# Designing a nanobody against an Opitutaceae TfoX protein

The target is a TfoX N-terminal domain-containing protein from Opitutaceae.

Target sequence: MKTPKPTNRHLWLLDPLADEPTLIVRSMFVGQAVYLDGRMVLYLADRAEPWRGVCVPMERDQHPALIAELPALAPHPELPKWLYLPESADTFERDAEWLVSRIQARDSRIGITPTPKKPKRHNPLEQNAGL

Starting nanobody, numbered sequentially along the chain: QVQLQESGGGLVQPGGSLRLSCAASGDISGALGVGWYRQAPGHQRELVAVKFLKGFIYYTESVKGRFTISRDNARKMVYLQMNSLKPEDTAVYYCNAGWLYDDDDRFDFDDYWGQGTQVTVSS

Predicted complex (target, then binder):
């Protein structure tokens, strides 16, 4: 049996999403970016403040409504478009679980529903220098 | 579309210094983060340092006080100054820059990687 390296301490929050066919989790910088239906809906960071907790990508005009429900949320210091729930919040686990339940339900306040847009250009040649 | 190219790696004795450079083909001033990762043979790639857009800097614990990340947006350069090098710092070092796309109300993270530069710390 392998002994796995330490993983992001917040990954357990994603257990309710484990069966979602469009769930993608990618390591990025100090955390794990979580995508559902092609949209980034969470960023789970486990290093040091202000990257230790749960980040919520969303539109700024939805901040007041979500903060009213979860007062521990605040704009992220490095990326104020994201709301941030620090691990140090007294209600961290309950609030983080609530956020995940809203994501599972596709709450329109969290993330942005894509509008039709031009396809992004493929980069197969720039990304890979195969042997 | 940004291409990244590392340079400045090489062989150095323990206690020595190296400065890694990463040249970007385009503007990186708007990147959410620019960073350096490293990968030793048989190990997973690990984050070494990242500098975020608003100025927060993270260093992995084993390099704190020895390594300094910086960027020069006018020259489209990212640097990693590595001082007091140790054999355990031996790895291929990769430059990375990442963006959040907020175009058309879509949150998407897209990042770009260099090809890597070898750093070997050995007597």
């Amino acid at each position: 049996m392998k002994t796995p390296k330490p993983t992001n301490r917040h990954l357990w929050l994603l257990d309710p999403l484990a069966d979602e066919p469009t769930l993608i989790v990618r390591s990025m910088f100090v955390g794990q970016a979580v995508y559902l239906d092609g949209r980034m809906v969470l960023y789970l960071a486990d290093r040091a403040e202000p990257w230790r907790g749960v980040c919520v990508p969303m539109e700024r005009d939805q901040h007041p409504a979500l903060i009213a429900e979860l007062p521990a949320l605040a704009p992220h210091p490095e990326l104020p478009k994201w709301l941030y729930l620090p691990e140090s919040a007294d209600t961290f686990e309950r609030d983080a679980e609530w956020l995940v339940s809203r994501i599972q339900a596709r709450d329109s306040r969290i993330g942005i529903t894509p509008t039709p847009k031009k396809p992004k250009r493929h980069n197969p040649l720039e990304q890979n220098a195969g042997l | 579309q940004v291409q990244l190219q590392e340079s400045g790696g090489g062989l150095v004795q323990p206690g020595g210094s190296l400065r890694l450079s990463c040249a970007a083909s385009g503007d990186i001033s708007g990147a959410l983060g620019v960073g350096w990762y490293r990968q030793a043979p048989g190990h997973q790639r690990e984050l070494v340092a990242v500098k975020f857009l608003k100025g927060f800097i993270y260093y992995t614990e084993s390099v704190k006080g020895r390594f300094t990340i910086s960027r020069d947006n006018a020259r489209k350069m990212v640097y990693l100054q590595m001082n007091s090098l140790k054999p355990e710092d031996t790895a291929v070092y990769y430059c990375n820059a990442g963006w959040l796309y907020d175009d058309d109300d879509r949150f998407d993270f897209d990042d770009y990687w260099g090809q890597g530069t070898q750093v070997t710390v050995s007597s």

All structures and binding outcomes described here are computed predictions, not measurements.

## F52W and D104T

The nanobody's F52, in CDR2, rests against the target's F29, V30 and W51, while D104, in CDR3, grazes target T115. What happens with tryptophan and threonine in their places?

Result: The mutant is predicted to bind more weakly, and the starting design remains the parent sequence. It cannot be placed reliably on the target, so crowding by the larger ring is only a guess.

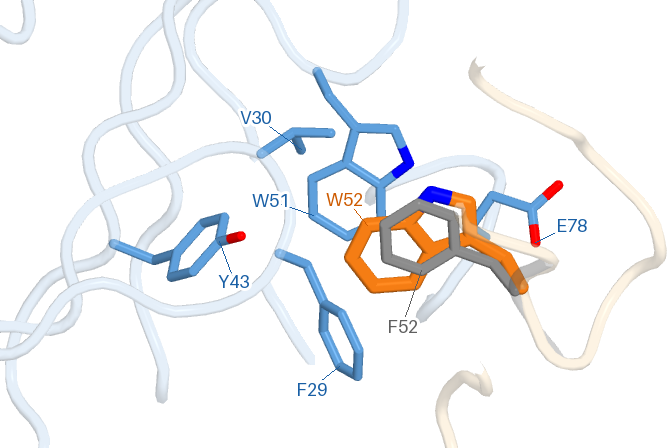
F52W near F29, V30 and W51, with the old side chain in gray, the new one in orange and target residues in blue. These views use one predicted model apiece and draw its polar contacts as dashes; the text goes by what most predictions agree on, which may be fewer bonds.

## G55F and F56I

In CDR2, G55 just brushes target E78. F56 lies against target E49, P50, W51 and E78, and its backbone hydrogen-bonds to E78. Can phenylalanine and isoleucine serve here?

Result: The pair is predicted to be deleterious and is dropped. No dependable binding geometry emerges. Losing the flat ring at 56 or glycine's backbone freedom at 55 could be responsible.

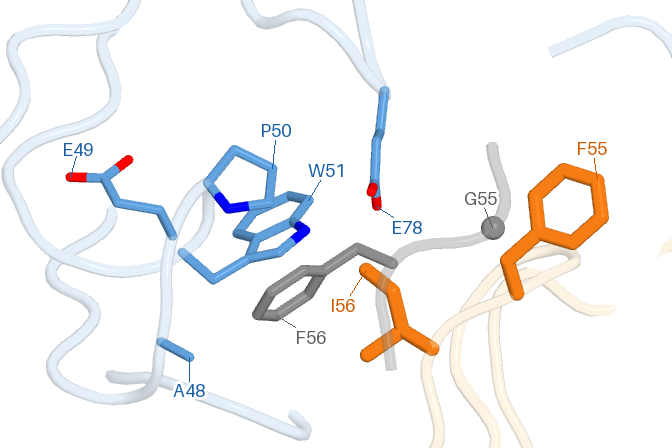
G55F and F56I beside target E49, P50, W51 and E78.

## Y58W and R106Y

CDR2's Y58 touches target V30 and R47, hydrogen-bonding to the latter. CDR3's R106 sits near target K117, another positive charge. How do tryptophan at 58 and tyrosine at 106 fare?

Result: These replacements are predicted to boost binding, and both enter the parent sequence. The nanobody shifts, loosening CDR2's contacts with E78. W58 lies against R47, while Y106 meets target I112, P114 and T115 and hydrogen-bonds to the T115 backbone. Trading repulsion for packing probably helps, as may a broad ring beside arginine.

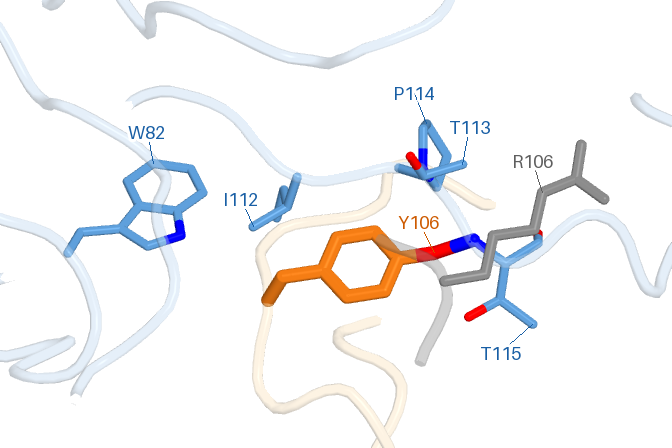
R106Y with target I112, P114 and T115.

## Y106W and D110K

Y106 now lies along target I112, P114 and T115, while nearby D110 has no lasting contact. What do a larger ring and a reversed charge do?

Result: The change is predicted to be neutral, so the parent sequence stays. W106 settles against target K117 instead, perhaps making up for the lost contacts. K110 also stays clear of the target, which may explain why its charge is tolerated.

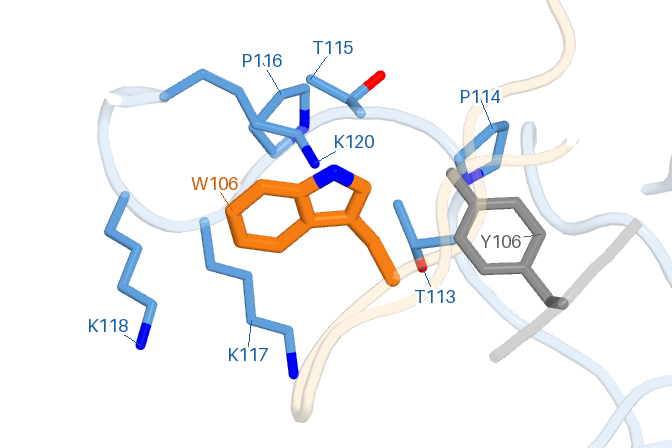
Y106W near target P114, T115 and K117.

## G33F and F56L

G33, in CDR1, lightly touches target F29, and F56 covers target A48, E49, P50 and W51. What if they become phenylalanine and leucine?

Result: This mutant is predicted to bind much more weakly and is discarded. F33 reaches F29, but L56 only skims the loop that F56 covered, and CDR3 loses contact with target P114 and W82. Leucine may be a poor substitute for a flat ring, and bulk at 33 may displace the nanobody.

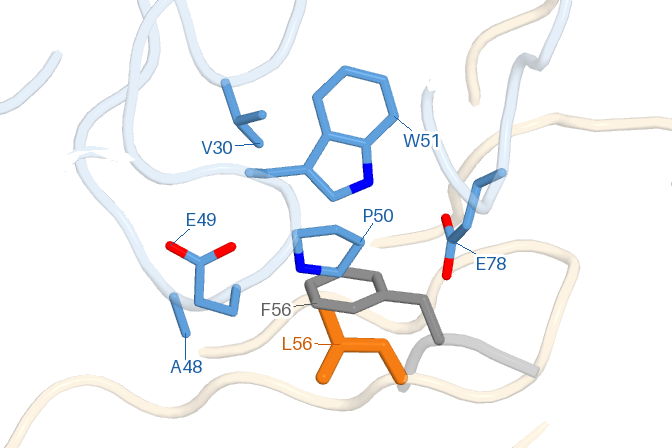
F56L beside target A48, E49, P50 and W51.

## G33E and V50L

Both G33 and CDR2's V50 face target F29, the valine more closely. Is there room for glutamate and leucine?

Result: The replacements are predicted to diminish binding, and neither is kept. E33 contacts F29 and L50 moves to target V30, while F52 loses V30 and Y106 loses P114. Despite gains elsewhere, the added bulk may disturb the fit, and carboxylate is a poor partner for a greasy ring.

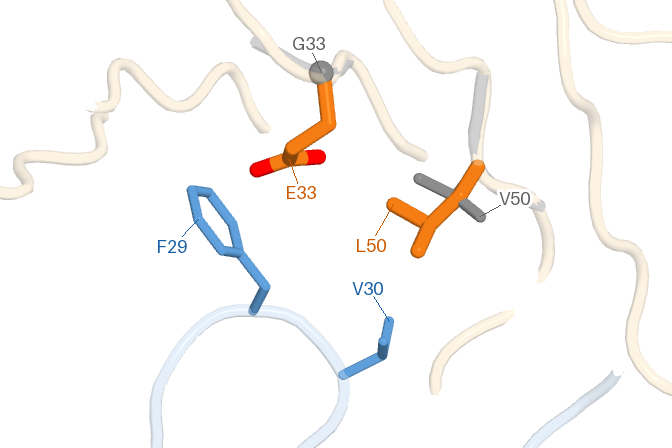
G33E and V50L around target F29 and V30.

## F56R and F107S

F56 covers the target's A48 to W51 loop, and CDR3's F107 nestles against target Y43, L79 and W82. Can polar arginine and serine stand in?

Result: Weaker binding is predicted, leaving the parent sequence unchanged. R56 hydrogen-bonds to the backbone of target E49, and S107 pairs backbone to backbone with target T115. These bonds apparently do not repay the lost aromatic packing.

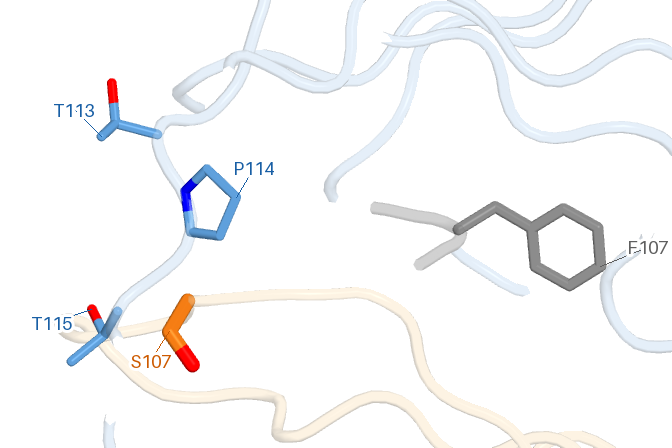
F107S near target T113, P114 and T115.

## G33N and F56L

G33 sits at the edge of target F29, and F56 against A48 to W51. How does leucine at 56 do alongside asparagine at 33?

Result: The combination is predicted to be strongly deleterious and is set aside. No trustworthy pose is found, so contacts offer no explanation. Both F56L mutants fare very poorly, but both also replace G33, which leaves the cause open.

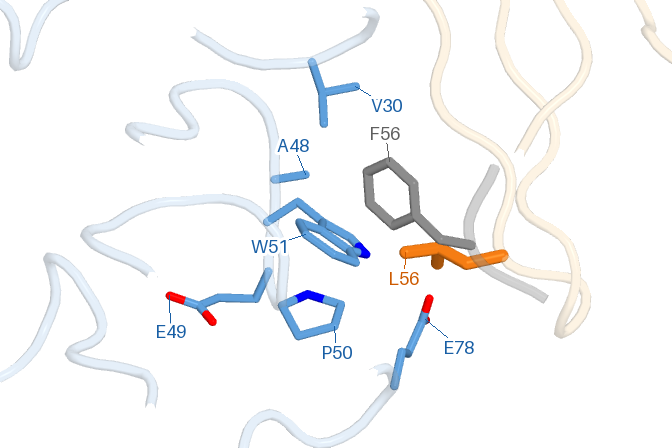
F56L with target V30, E49, P50 and W51.

## W58H and F109D

W58 leans on target R47, and CDR3's F109 on target M28 and Y43. What comes of histidine and aspartate?

Result: The mutant is predicted to bind more weakly and is not retained. H58 touches target V30 and hydrogen-bonds to R47, but D109 makes only glancing contact with target R26 and M28. A small charged group probably suits this hydrophobic patch poorly, and the smaller ring at 58 may also cost something.

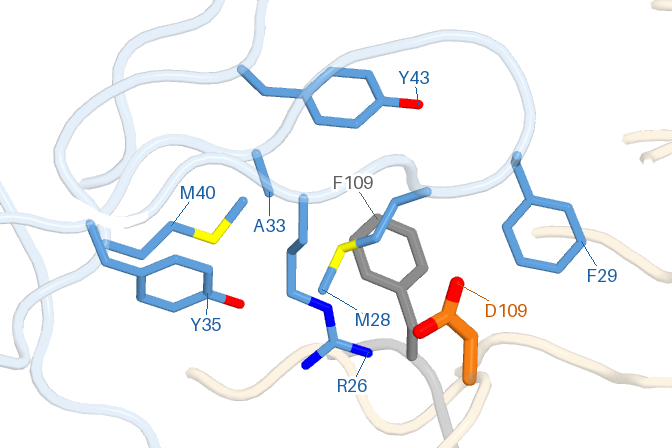
F109D among target R26, M28 and Y43.

## F52E and L100F

F52 sits against target F29, V30 and W51, while CDR3's L100 only just reaches target L79. What is the effect of glutamate at 52 and phenylalanine at 100?

Result: The pair is predicted to diminish binding, so the parent sequence stands. The nanobody docks differently, with E52 forming a salt bridge to target R47 and F100 meeting target M28, M40 and W82. These contacts look reasonable and do not explain the decline.

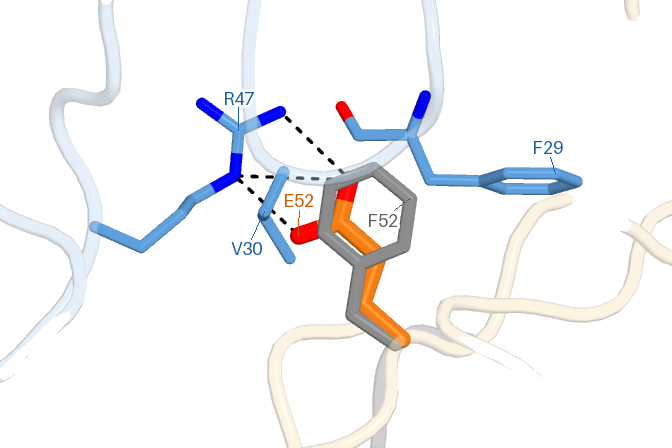
F52E with target F29, V30 and R47.

## L32F and D111E

Neither L32 in CDR1 nor D111 in CDR3 holds a consistent target contact. Does enlarging them to phenylalanine and glutamate matter?

Result: This mutant is predicted to bind much more tightly and becomes the parent sequence. F32 lies against target F29 and W51, and E111 brushes target F29 and N123. As the nanobody adjusts, its D102 gains a salt bridge to K81 and a hydrogen bond to W82. The new aromatic cluster is a plausible cause, though either replacement could contribute.

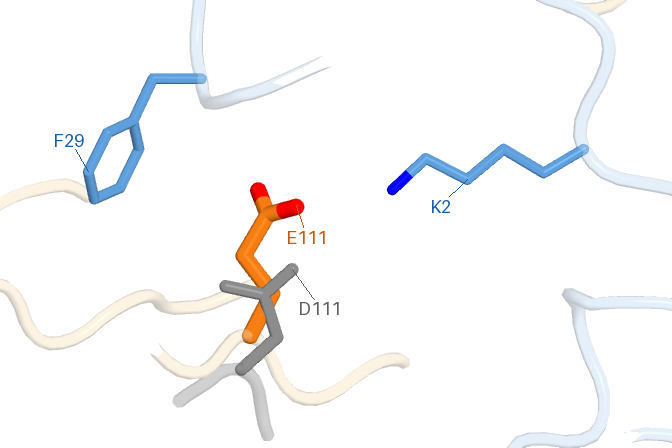
D111E near target K2 and F29.

## W58Y and E111D

W58 rests on target R47, and E111 skims target F29 and N123. What if both return to their starting identities?

Result: The reversal is predicted to diminish binding sharply and is rejected. Y58 touches target V30 and R47, D111 falls out of contact, and the F52–F29 and D102–W82 interactions between nanobody and target disappear. F32 is still present, so tryptophan's breadth, glutamate's reach or both seem to matter too.

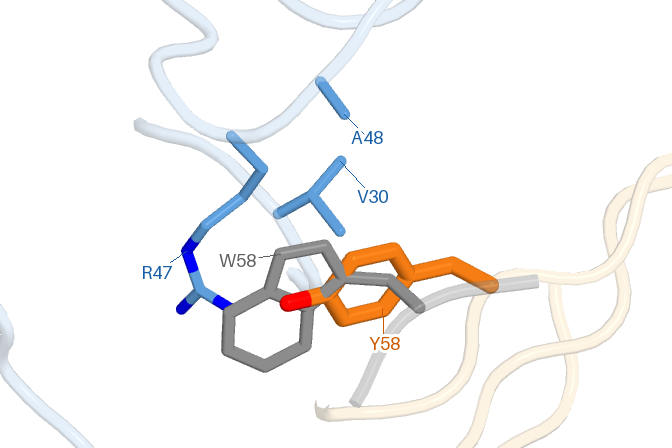
W58Y beside target V30, R47 and A48.

## L53S and F109Y

CDR2's L53 has no stable partner on the target. F109 contacts target M28 and F29, and its backbone hydrogen-bonds to target K117. How do serine and tyrosine compare?

Result: The replacements are predicted to be beneficial, and both join the parent sequence. S53 stays off the target, and Y109 preserves the old contacts. The gain may be indirect: after a shift, E111 lies against F29 and hydrogen-bonds to its backbone, while framework L47 meets target R47.

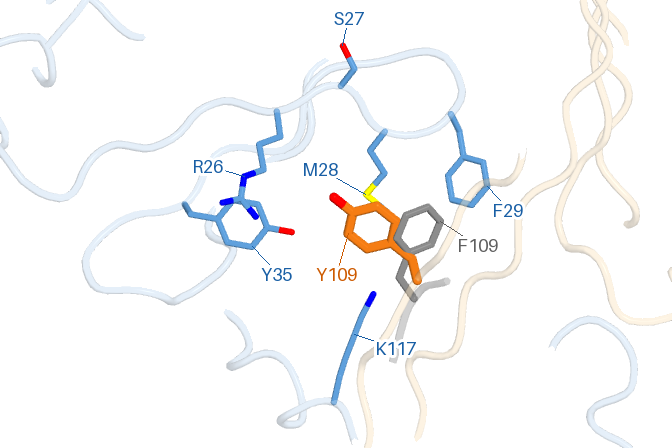
F109Y with target M28, F29 and K117.

## G55H and L100F

G55 grazes target E78, and L100 now fits against target M28, F29 and L79. What happens when they become histidine and phenylalanine?

Result: Much weaker binding is predicted, and the parent sequence is kept. H55 contacts E78 and forms a backbone hydrogen bond with it, but F100 only brushes target W82, and F32 loses F29. As in the earlier L100F mutant, the nanobody moves, suggesting the ring does not fit leucine's place. Losing glycine may add to the cost.

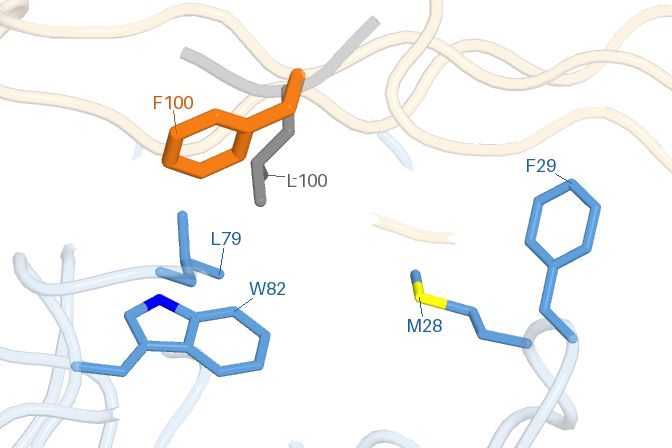
L100F among target M28, F29, L79 and W82.

## F52S and D103G

F52 touches target F29, V30 and W51, and CDR3's D103 forms a salt bridge with target R60. What does trimming them to serine and glycine do?

Result: Predicted binding is about unchanged, and the mutant is not adopted. G103 loses the bridge, while S52 keeps contact with F29 and hydrogen-bonds to target E78. The nanobody's V50 and F56 close in on F29, which may compensate for the missing ring.

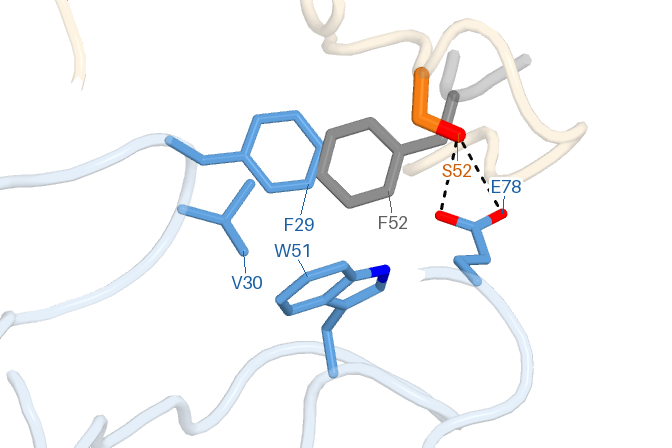
F52S with target F29, V30, W51 and E78.

## W58Y and D110E

W58 lies against target R47, and D110 now forms salt bridges with target K117 and K120. Are tyrosine and glutamate equivalent substitutes?

Result: The pair is predicted to be strongly deleterious and is dropped. Y58 touches target V30 and hydrogen-bonds to R47, but E110 loses the bridges and merely grazes K120. Aspartate's length may suit this pose better. Tyrosine at 58 also recurs from another large decline, hinting that tryptophan's surface is worth more than that hydrogen bond.

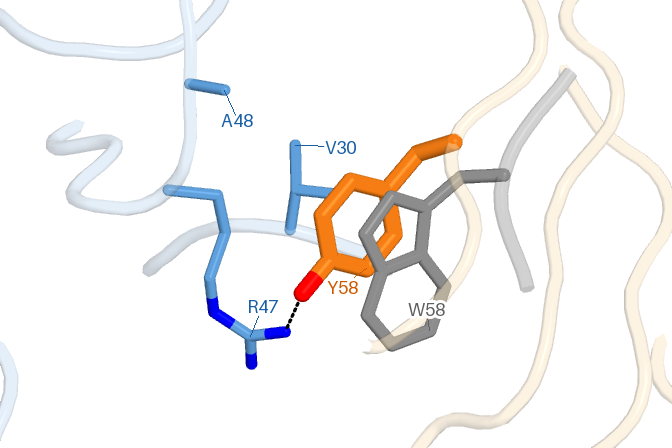
W58Y next to target V30 and R47.

## V50P and F56A

V50 touches target V30. F56 covers target A48, E49 and W51, with a backbone hydrogen bond to E78. How do proline and alanine perform?

Result: The mutant is predicted to bind more weakly and is not carried forward. P50 contacts target F29 and V30, but A56 scarcely reaches its loop, and L100 loses target M28 and F29. A methyl group probably cannot fill the ring's space, and proline may strain the nanobody's strand.

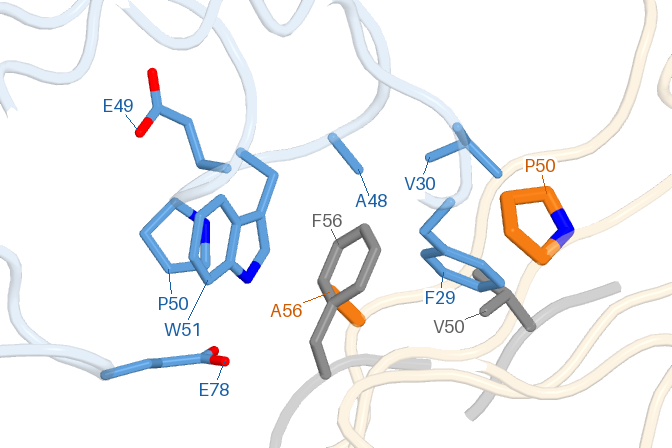
V50P and F56A with target F29, V30, E49 and W51.

## Y106H and E111Y

Y106 rests on target T115, and E111 lies against target F29, hydrogen-bonding to its backbone. What follows from histidine and tyrosine here?

Result: These replacements are predicted to diminish binding, so the parent sequence holds. H106 keeps T115, while Y111 leaves F29 for faint contacts with target K120, R121 and E126. Losing the hold on F29 seems the likelier cause.

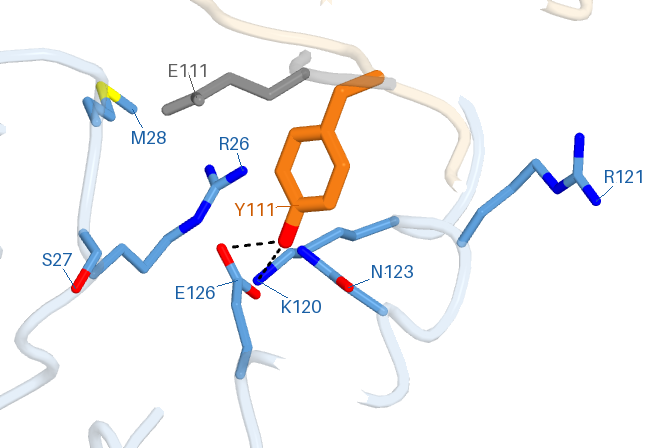
E111Y near target K120, R121 and E126.

## The best design

The best design carries L32F, L53S, Y58W, R106Y, F109Y and D111E. It is predicted to bind much more tightly than the starting nanobody, with a confidently modelled interface.

Final sequence: QVQLQESGGGLVQPGGSLRLSCAASGDISGAFGVGWYRQAPGHQRELVAVKFSKGFIWYTESVKGRFTISRDNARKMVYLQMNSLKPEDTAVYYCNAGWLYDDDDYFDYDEYWGQGTQVTVSS

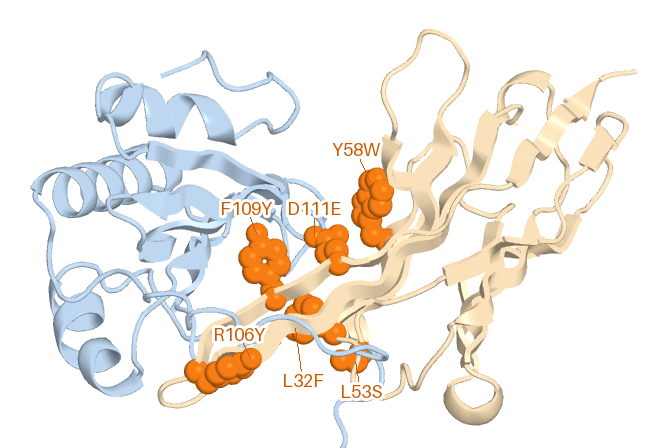
The final complex, with the target in pale blue, the nanobody in pale orange and the changed side chains as orange spheres.

## What this target wants from a binder

The predictions favor hydrophobic cover for the target's M28, F29, V30 and W51, supplied by the nanobody's F32, V50, F52, L100 and Y109. Position 52 has some latitude, since serine is tolerated alongside D103G. Aromatic rings are also favored at 56, against the target's A48 to W51 loop, and at 58, where tryptophan meets R47. Y106 and F107 cover the target's I112 to T115 stretch.

Around this core, the predictions favor acidic CDR3 residues: D102 facing target K81, D108 facing K117, D110 facing K117 and K120, and E111 reaching the F29 backbone. The bridge from D103 to target R60 appears more dispensable.

The predictions argue against replacing G33 or G55, giving up the rings at 56, 107 or 109, shrinking W58, enlarging L100 or placing arginine at 106 beside target K117. Every replacement was made as part of a pair, so these preferences remain inferences.